Mutating a nanobody against a putative bacterial endonuclease

Target, a putative bacterial endonuclease: MFYVYILKSEKDGNLYTGYTNNLKRRIEEHNSGKSTSTKLRKPFELIYYEAYKLREDATHREKMLKEHGRSLGGLKRRISKSLKS

Starting nanobody: EVQLVESGGGVVQPGGSLRLSCAASGFSVRDFVLYWYRQAAGIERELIASISINGKPGYVDSVKGRFTISRDNSENTMYLQMNSLRAEDTGLYYCAAQDEFVLDSDDDDDYAYWGQGTLVTVSS

Folding the sequences together gives this model.
């Protein structure tokens, strides 16, 4: 299974997205400072994820979320309470 | 070529002011969250301010009320106005740009763009 996930930085309140085949391990890496791109913004809270059988479907979904409008706006409305926590 | 270049650092007395600039080339800042970090000698680089794509600023407690972050997407530039400077503000100041929607693939790449830094010295 491949996961598209969204983290919220507790330090700056901004989001971070990615994909992985092992969600628990990857979140632990972000929060333990093992990821160069996130170590200065830790700690992070997992606020949302989706699971896909194929890697290509997960990477396609991530790219669609990057198209700022339709996909992201709808998702943010669906998880609005999680974004505020 | 993607590049962030900080400017405006220098030597200033306590209580003084400086305005830092971060000019981007090779990409548009409008789609990025922008950050200021600082690094004092012997200390890990620390986040001090951020500004969202929509211009919402954020600050750590140690600079809140003294520093103001802003962005000018038409100039492809971010700014940090620093007032009431203290000796503990001395350090190398970096700007960074990060897309909220990185294509993170379990590698240890840095997906943010970084400047080279500009030195601020608050000398009593």
């Amino acid at each position: 299974m491949f996961y598209v996930y969204i983290l919220k930085s507790e330090k700056d309140g901004n989001l971070y997205t990615g994909y992985t085949n092992n969600l628990k391990r990857r979140i632990e890496e972000h929060n333990s400072g093992k990821s160069t791109s996130t170590k200065l913004r830790k700690p992070f809270e997992l606020i949302y994820y989706e699971a896909y059988k194929l890697r290509e479907d997960a990477t396609h979904r991530e790219k669609m979320l990057k198209e700022h409008g339709r996909s992201l706006g709808g998702l943010k409305r669906r998880i609005s309470k999680s974004l505020k926590s | 070529e993607v590049q962030l270049v900080e400017s405006g650092g220098g030597v200033v007395q306590p209580g003084g002011s400086l305005r830092l600039s971060c000019a981007a080339s090779g990409f548009s800042v409008r789609d990025f969250v922008l950050y200021w970090y600082r690094q004092a000698a012997g200390i890990e680089r620390e986040l001090i301010a951020s500004i969202s794509i929509n211009g919402k600023p954020g600050y750590v407690d140690s600079v809140k009320g003294r520093f103001t972050i802003s962005r000018d997407n038409s100039e492809n530039t971010m700014y940090l106005q620093m007032n009431s400077l203290r000796a503990e503000d001395t350090g190398l100041y970096y700007c960074a740009a990060q897309d909220e929607f990185v294509l993170d693939s379990d590698d240890d790449d840095d997906y943010a763009y970084w400047g080279q830094g500009t030195l601020v010295t608050v000398s009593s």

In the starting model, the binder's acidic CDR3 loop lay along the target's L15–T20 strand, reaching helical residues R25, R26, L65, K66 and L72. CDR1 and framework residues met target loops around D12 and L40. All structures and binding effects here were computed, not measured. Numbering is sequential along each chain rather than by an antibody scheme. Every mutation was made in the binder, on the best design so far, called the incumbent.

1. L103Y+D108G changed CDR3, where L103 had rested against target E62 and D108 had hydrogen-bonded to target T36. Predicted affinity declined from the incumbent's. The candidate had no reliable placement, so lost hydrogen bonds, glycine's flexibility and tyrosine's fit all remained possible causes.

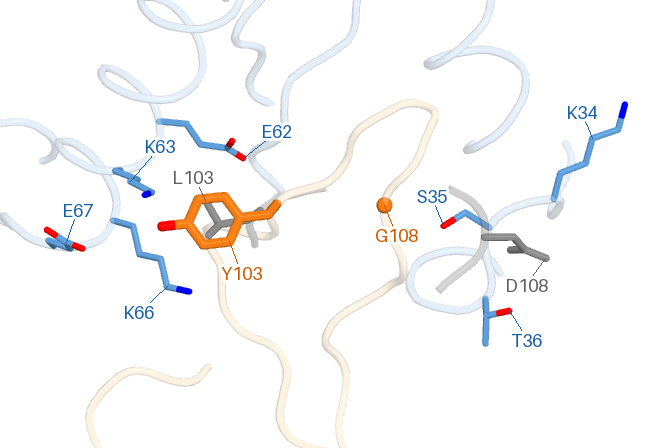
L103Y+D108G near target T36, E62 and K66, with old side chains gray, new ones orange and target residues blue. Throughout, dashed lines are the polar contacts of just the one model drawn; only those that persist from model to model count as bonds in the text.

2. D31S+V102Y replaced a CDR1 aspartate that grazed target H68 and a CDR3 valine lying against target Y16. With this pair, predicted binding got worse. The new contacts were uncertain; tyrosine may have crowded the strand, but neither mutation was tested alone.

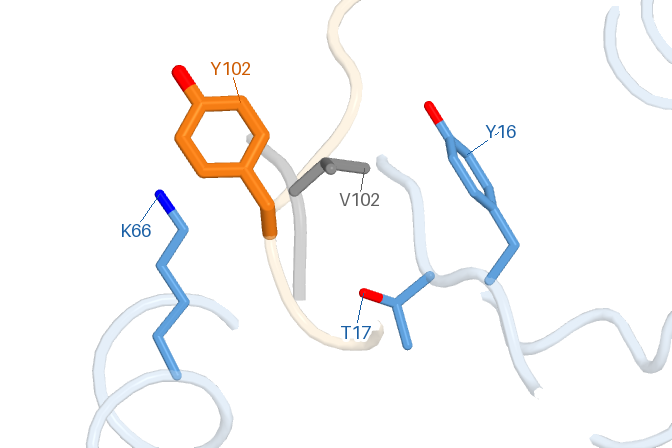
V102Y near target Y16, T17 and K66.

3. S52Q lengthened a CDR2 side chain that had just reached target N14. The variant was dropped, being predicted to bind worse. No dependable complex emerged, perhaps because glutamine needed more room than this loop offered.

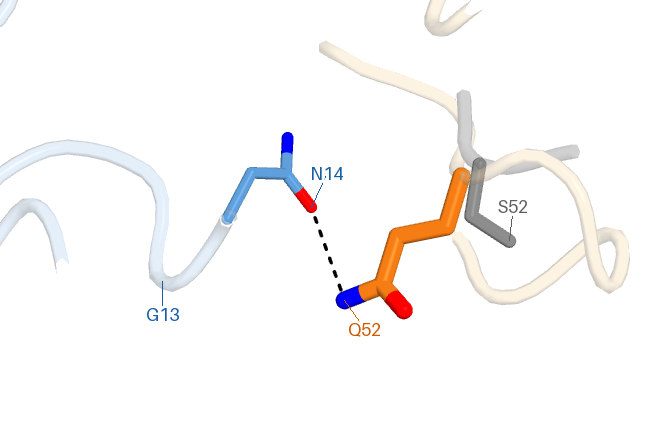
S52Q beside target G13 and N14.

4. V33I enlarged a CDR1 residue that had leaned on target N14. Carrying it, the modelled complex appeared about as stable as the incumbent, which was retained. I33 only brushed target L15. Binder V102 and S105 gained hydrogen bonds while D104 lost those to target Y5 and Y16, possibly an even trade.

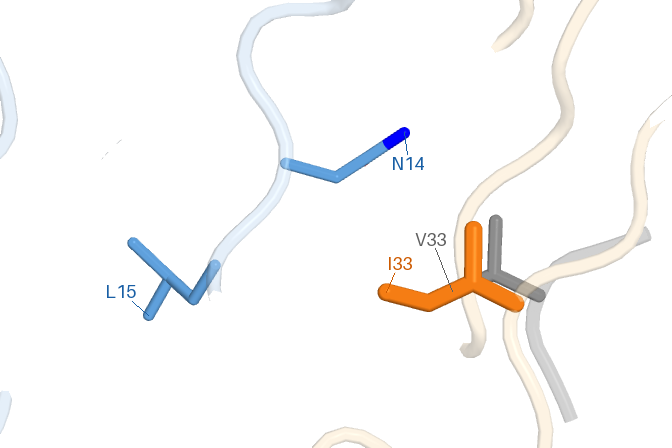
V33I beside target N14 and L15.

5. D104P removed a CDR3 aspartate that had hydrogen-bonded to target Y5, Y16 and H30, paired with the Y19 backbone and formed a salt bridge with R26. The predicted grip loosened. Its geometry was unresolved, but proline has neither a carboxylate nor a backbone NH and probably could not replace this network.

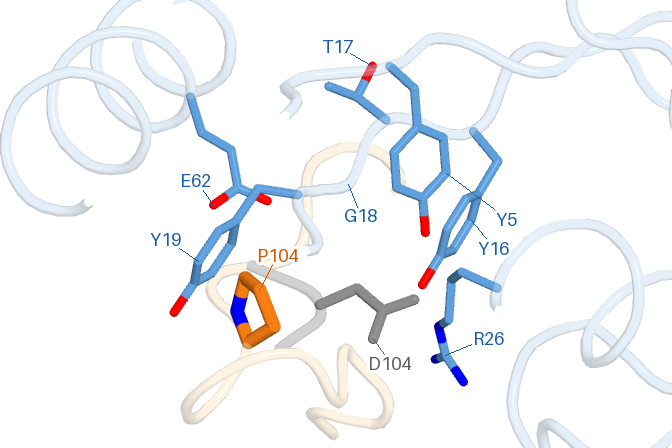
D104P among target Y5, Y16, Y19 and R26.

6. F101S took away a CDR3 ring nestled among target T17, L65, K66 and L72. In sum, it was a predicted setback. The binder found no convincing position, and small, polar serine presumably left this largely nonpolar patch uncovered.

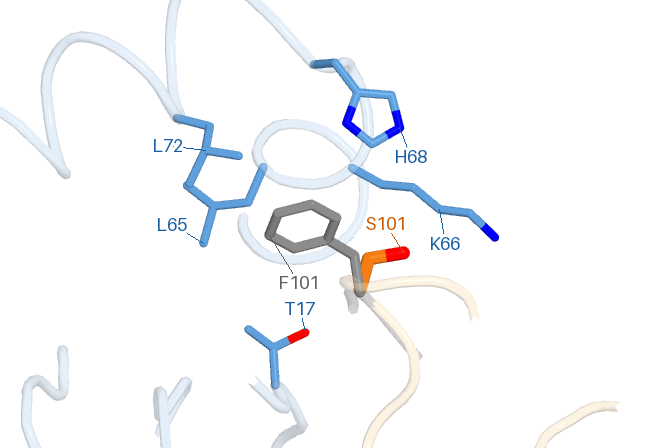
F101S, laid onto the earlier design's pose, near target T17, L65, K66 and L72.

7. K56V+F101W changed a CDR2 lysine with no lasting target contact, along with that same ring. Predicted affinity improved, making this the incumbent. V56 met target K11 and D12, while W101 kept phenylalanine's partners. The binder shifted, bringing its V33 to target R41 and its Y35 to target S37. A broader ring or the removal of a positive charge near K11 could have helped; the pair did not separate them.

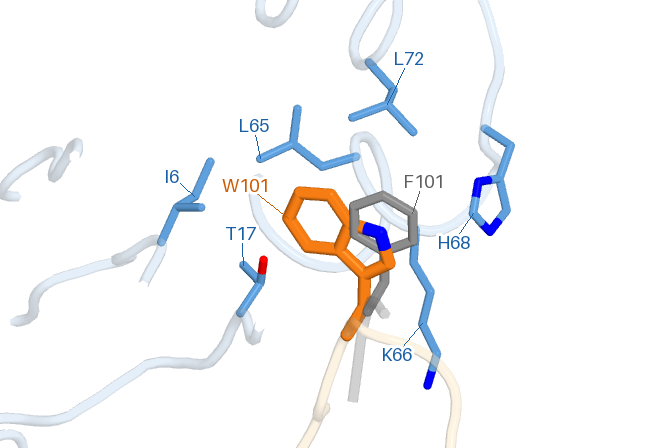
F101W among target I6, T17, L65, K66 and L72.

8. G58L added a side chain in CDR2, where glycine had skimmed target K11 and L40. Here, computed binding got worse. L58 pressed against target D12, and binder V33 and Y35 reverted to their earlier partners, suggesting that the bulk opposed the recent shift.

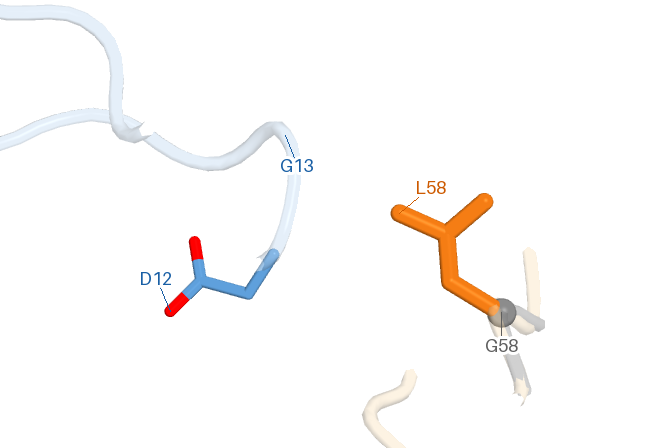
G58L near target D12 and G13, with the old binder laid onto the new pose.

9. E100F+D108N neutralized CDR3 acids. E100 had lain against target L15 and hydrogen-bonded to its backbone, while its own backbone bonded to T17. D108 had engaged target S35 and T36 and paired with the charge of R26. The variant was discarded for weaker predicted binding. Its contacts could not be trusted, and either lost carboxylate might have mattered.

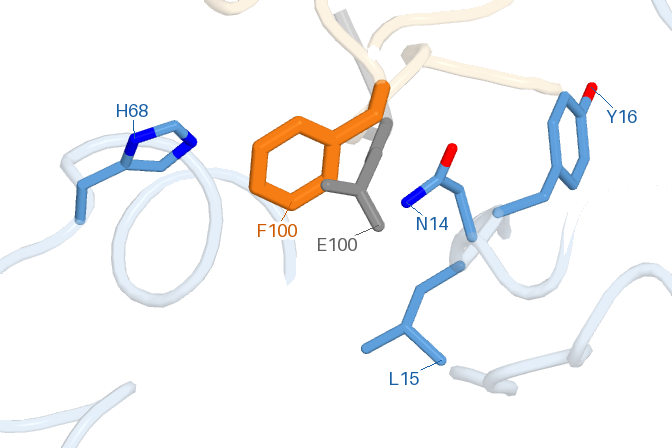
E100F near target N14, L15, Y16 and H68.

10. Y35N+E100Y replaced the CDR1 tyrosine that touched and hydrogen-bonded to target S37, plus the glutamate at target L15. The modelled complex appeared far less stable than the incumbent. No clear arrangement emerged; disturbing separate anchors together may explain the size of the loss.

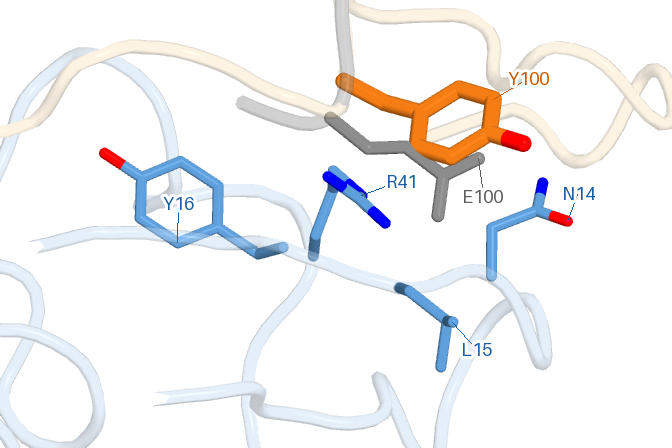
E100Y near target N14, L15, Y16 and R41.

11. E100L altered only the glutamate beside target L15 and T17. The binder's expected hold was thereby loosened. Placement was uncertain, but leucine can pack and has no hydrogen-bonding side chain, suggesting that packing alone was insufficient here.

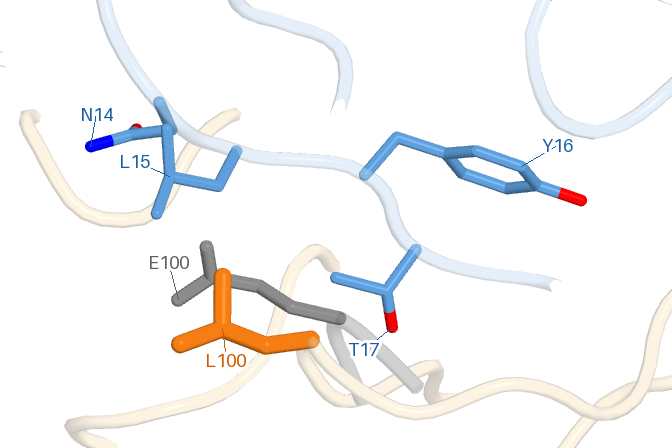
E100L beside target L15, Y16 and T17.

12. E100S put a short polar residue at the same contact with target L15. The computed result was a setback. Without a trustworthy structure the reason stayed tentative: serine probably lacked glutamate's reach, charge or both.

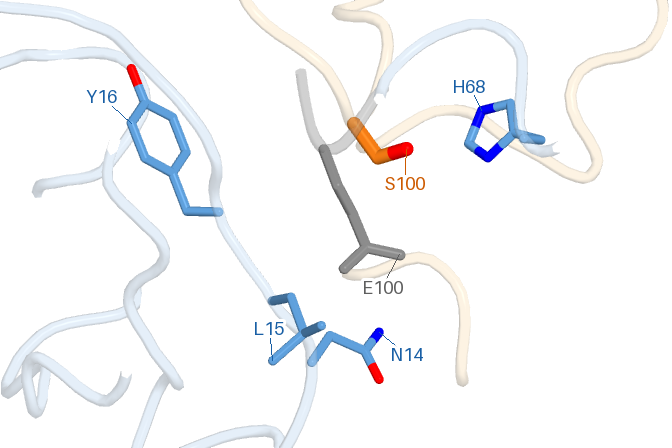
E100S near target N14, L15 and Y16.

13. D99Y replaced a CDR3 aspartate now in only glancing contact with target K66. Predicted affinity fell below the incumbent's. The new interface was undefined, and so faint an original contact did not explain the decline.

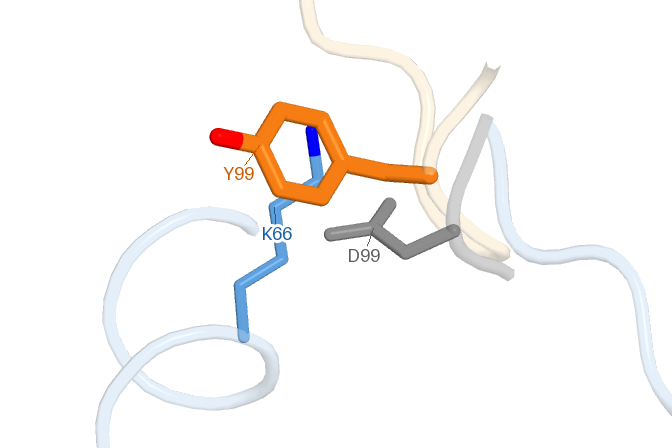
D99Y beside target K66.

14. Y35Q+E100Y again changed the residues holding target S37 and L15, with a longer amide at position 35. For this combination, predicted binding got far worse. No credible binding mode appeared. Evidently neither amide could offset E100Y, though their own costs remained unknown.

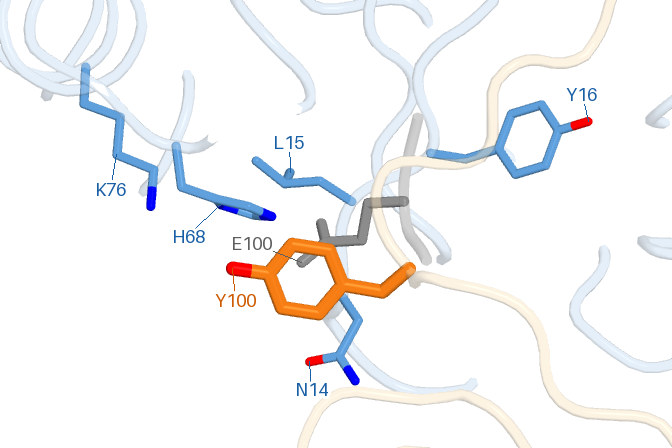
E100Y near target L15, Y16, H68 and K76.

15. L103F made an aromatic residue of the CDR3 leucine resting on target K66. The variant was a keeper, predicted to bind far better, and became the incumbent. F103 contacted target V4, T17, L65 and K66, and the backbones of binder residues 102–104 gained hydrogen bonds to T17. The ring probably filled a nonpolar space between strand and helix, seating the loop. Candidate 1's tyrosine differed in its hydroxyl, its accompanying mutation and its background.

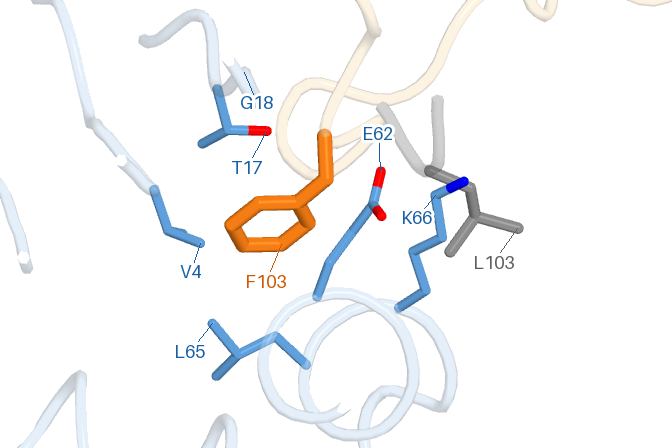
L103F among target V4, T17, L65 and K66, with the old binder laid onto the new pose.

16. V33W+E100Y placed large rings where valine had touched target R41 and glutamate had held target L15. The predicted complex looked far less stable than the incumbent. Its structure was unsettled. Losing glutamate probably contributed, as the single mutations suggested, and tryptophan may have added crowding.

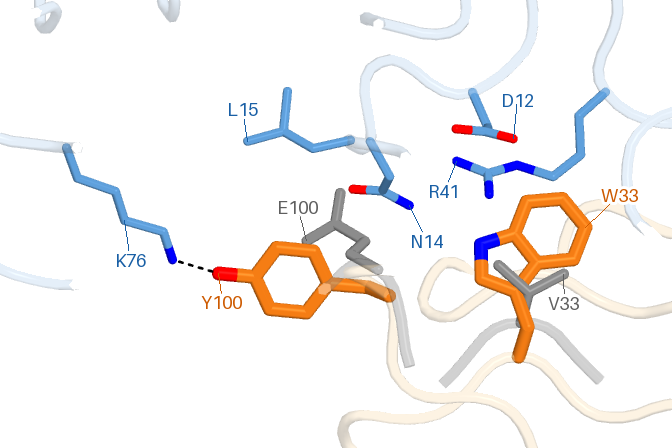
V33W+E100Y near target D12, N14, L15 and R41.

17. V33I+V102A enlarged the valine against target R41 and trimmed the one whose backbone bonded to target T17. The modelled grip tightened, and both mutations were carried forward. Those contacts persisted, while binder L47, V60 and D99 gained target K39, L40 and H68, respectively, and D104 left Y16. V33I's earlier neutrality hinted that alanine helped the loop settle, but that test used a different background.

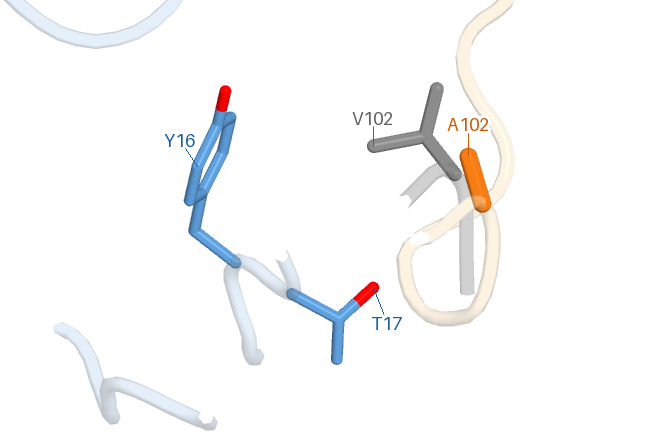
V102A beside target Y16 and T17.

18. D104P replaced an aspartate that by now made only backbone hydrogen bonds, to target T17 and Y19. Overall, it was a predicted improvement and was kept. P104 retained the Y19 bond and lost that to T17. Binder F103 reached target I6 and S105 met Y19, although D108 approached the like-charged target E62. Unlike in candidate 5, there was no side-chain network to sacrifice, so proline may have stiffened the loop at little cost.

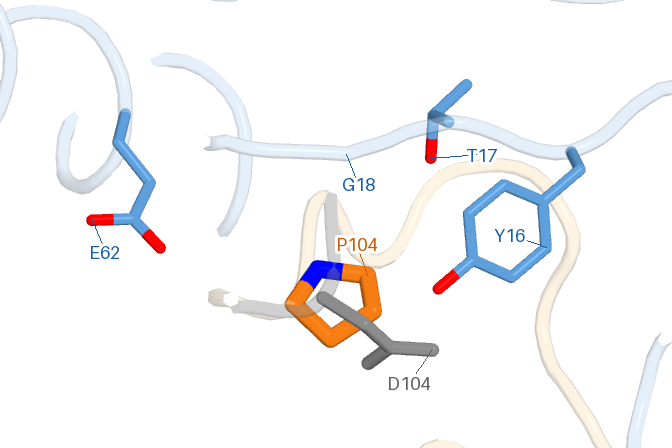
D104P near target Y16, T17, G18 and E62.

The best design carried V33I+K56V+F101W+V102A+L103F+D104P and was predicted to bind far better than the start, with a confidently modelled interface.

Final sequence: EVQLVESGGGVVQPGGSLRLSCAASGFSVRDFILYWYRQAAGIERELIASISINGVPGYVDSVKGRFTISRDNSENTMYLQMNSLRAEDTGLYYCAAQDEWAFPSDDDDDYAYWGQGTLVTVSS

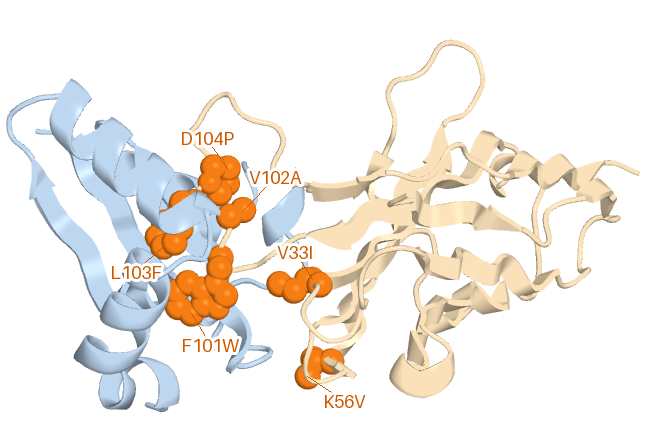
The final complex, with the target pale blue, the binder pale orange and side chains that differ from the start as orange spheres.

The predictions favored a CDR3 whose backbone hydrogen-bonded along target T17 and Y19 while aromatic side chains covered the adjoining nonpolar surface. Binder W101 lay among target I6, L15, T17, L72, K76 and L83. F103, the clearest individual gain, covered target V4, I6, T17 and L65. A small residue suited binder position 102, and proline suited 104 once the aspartate's side-chain contacts had gone.

Around this core, the models favored glutamate at binder position 100 against target L15. They retained binder Y35 against target S37 and D106, never mutated, against target R25 and R26. Modest branched side chains fitted binder positions 33 and 56, though their separate benefits were unproven. The predictions argued against replacing E100, especially together with Y35 or with tryptophan at 33, against serine at 101, and against the bulkier residues tried at 52, 58 and 99.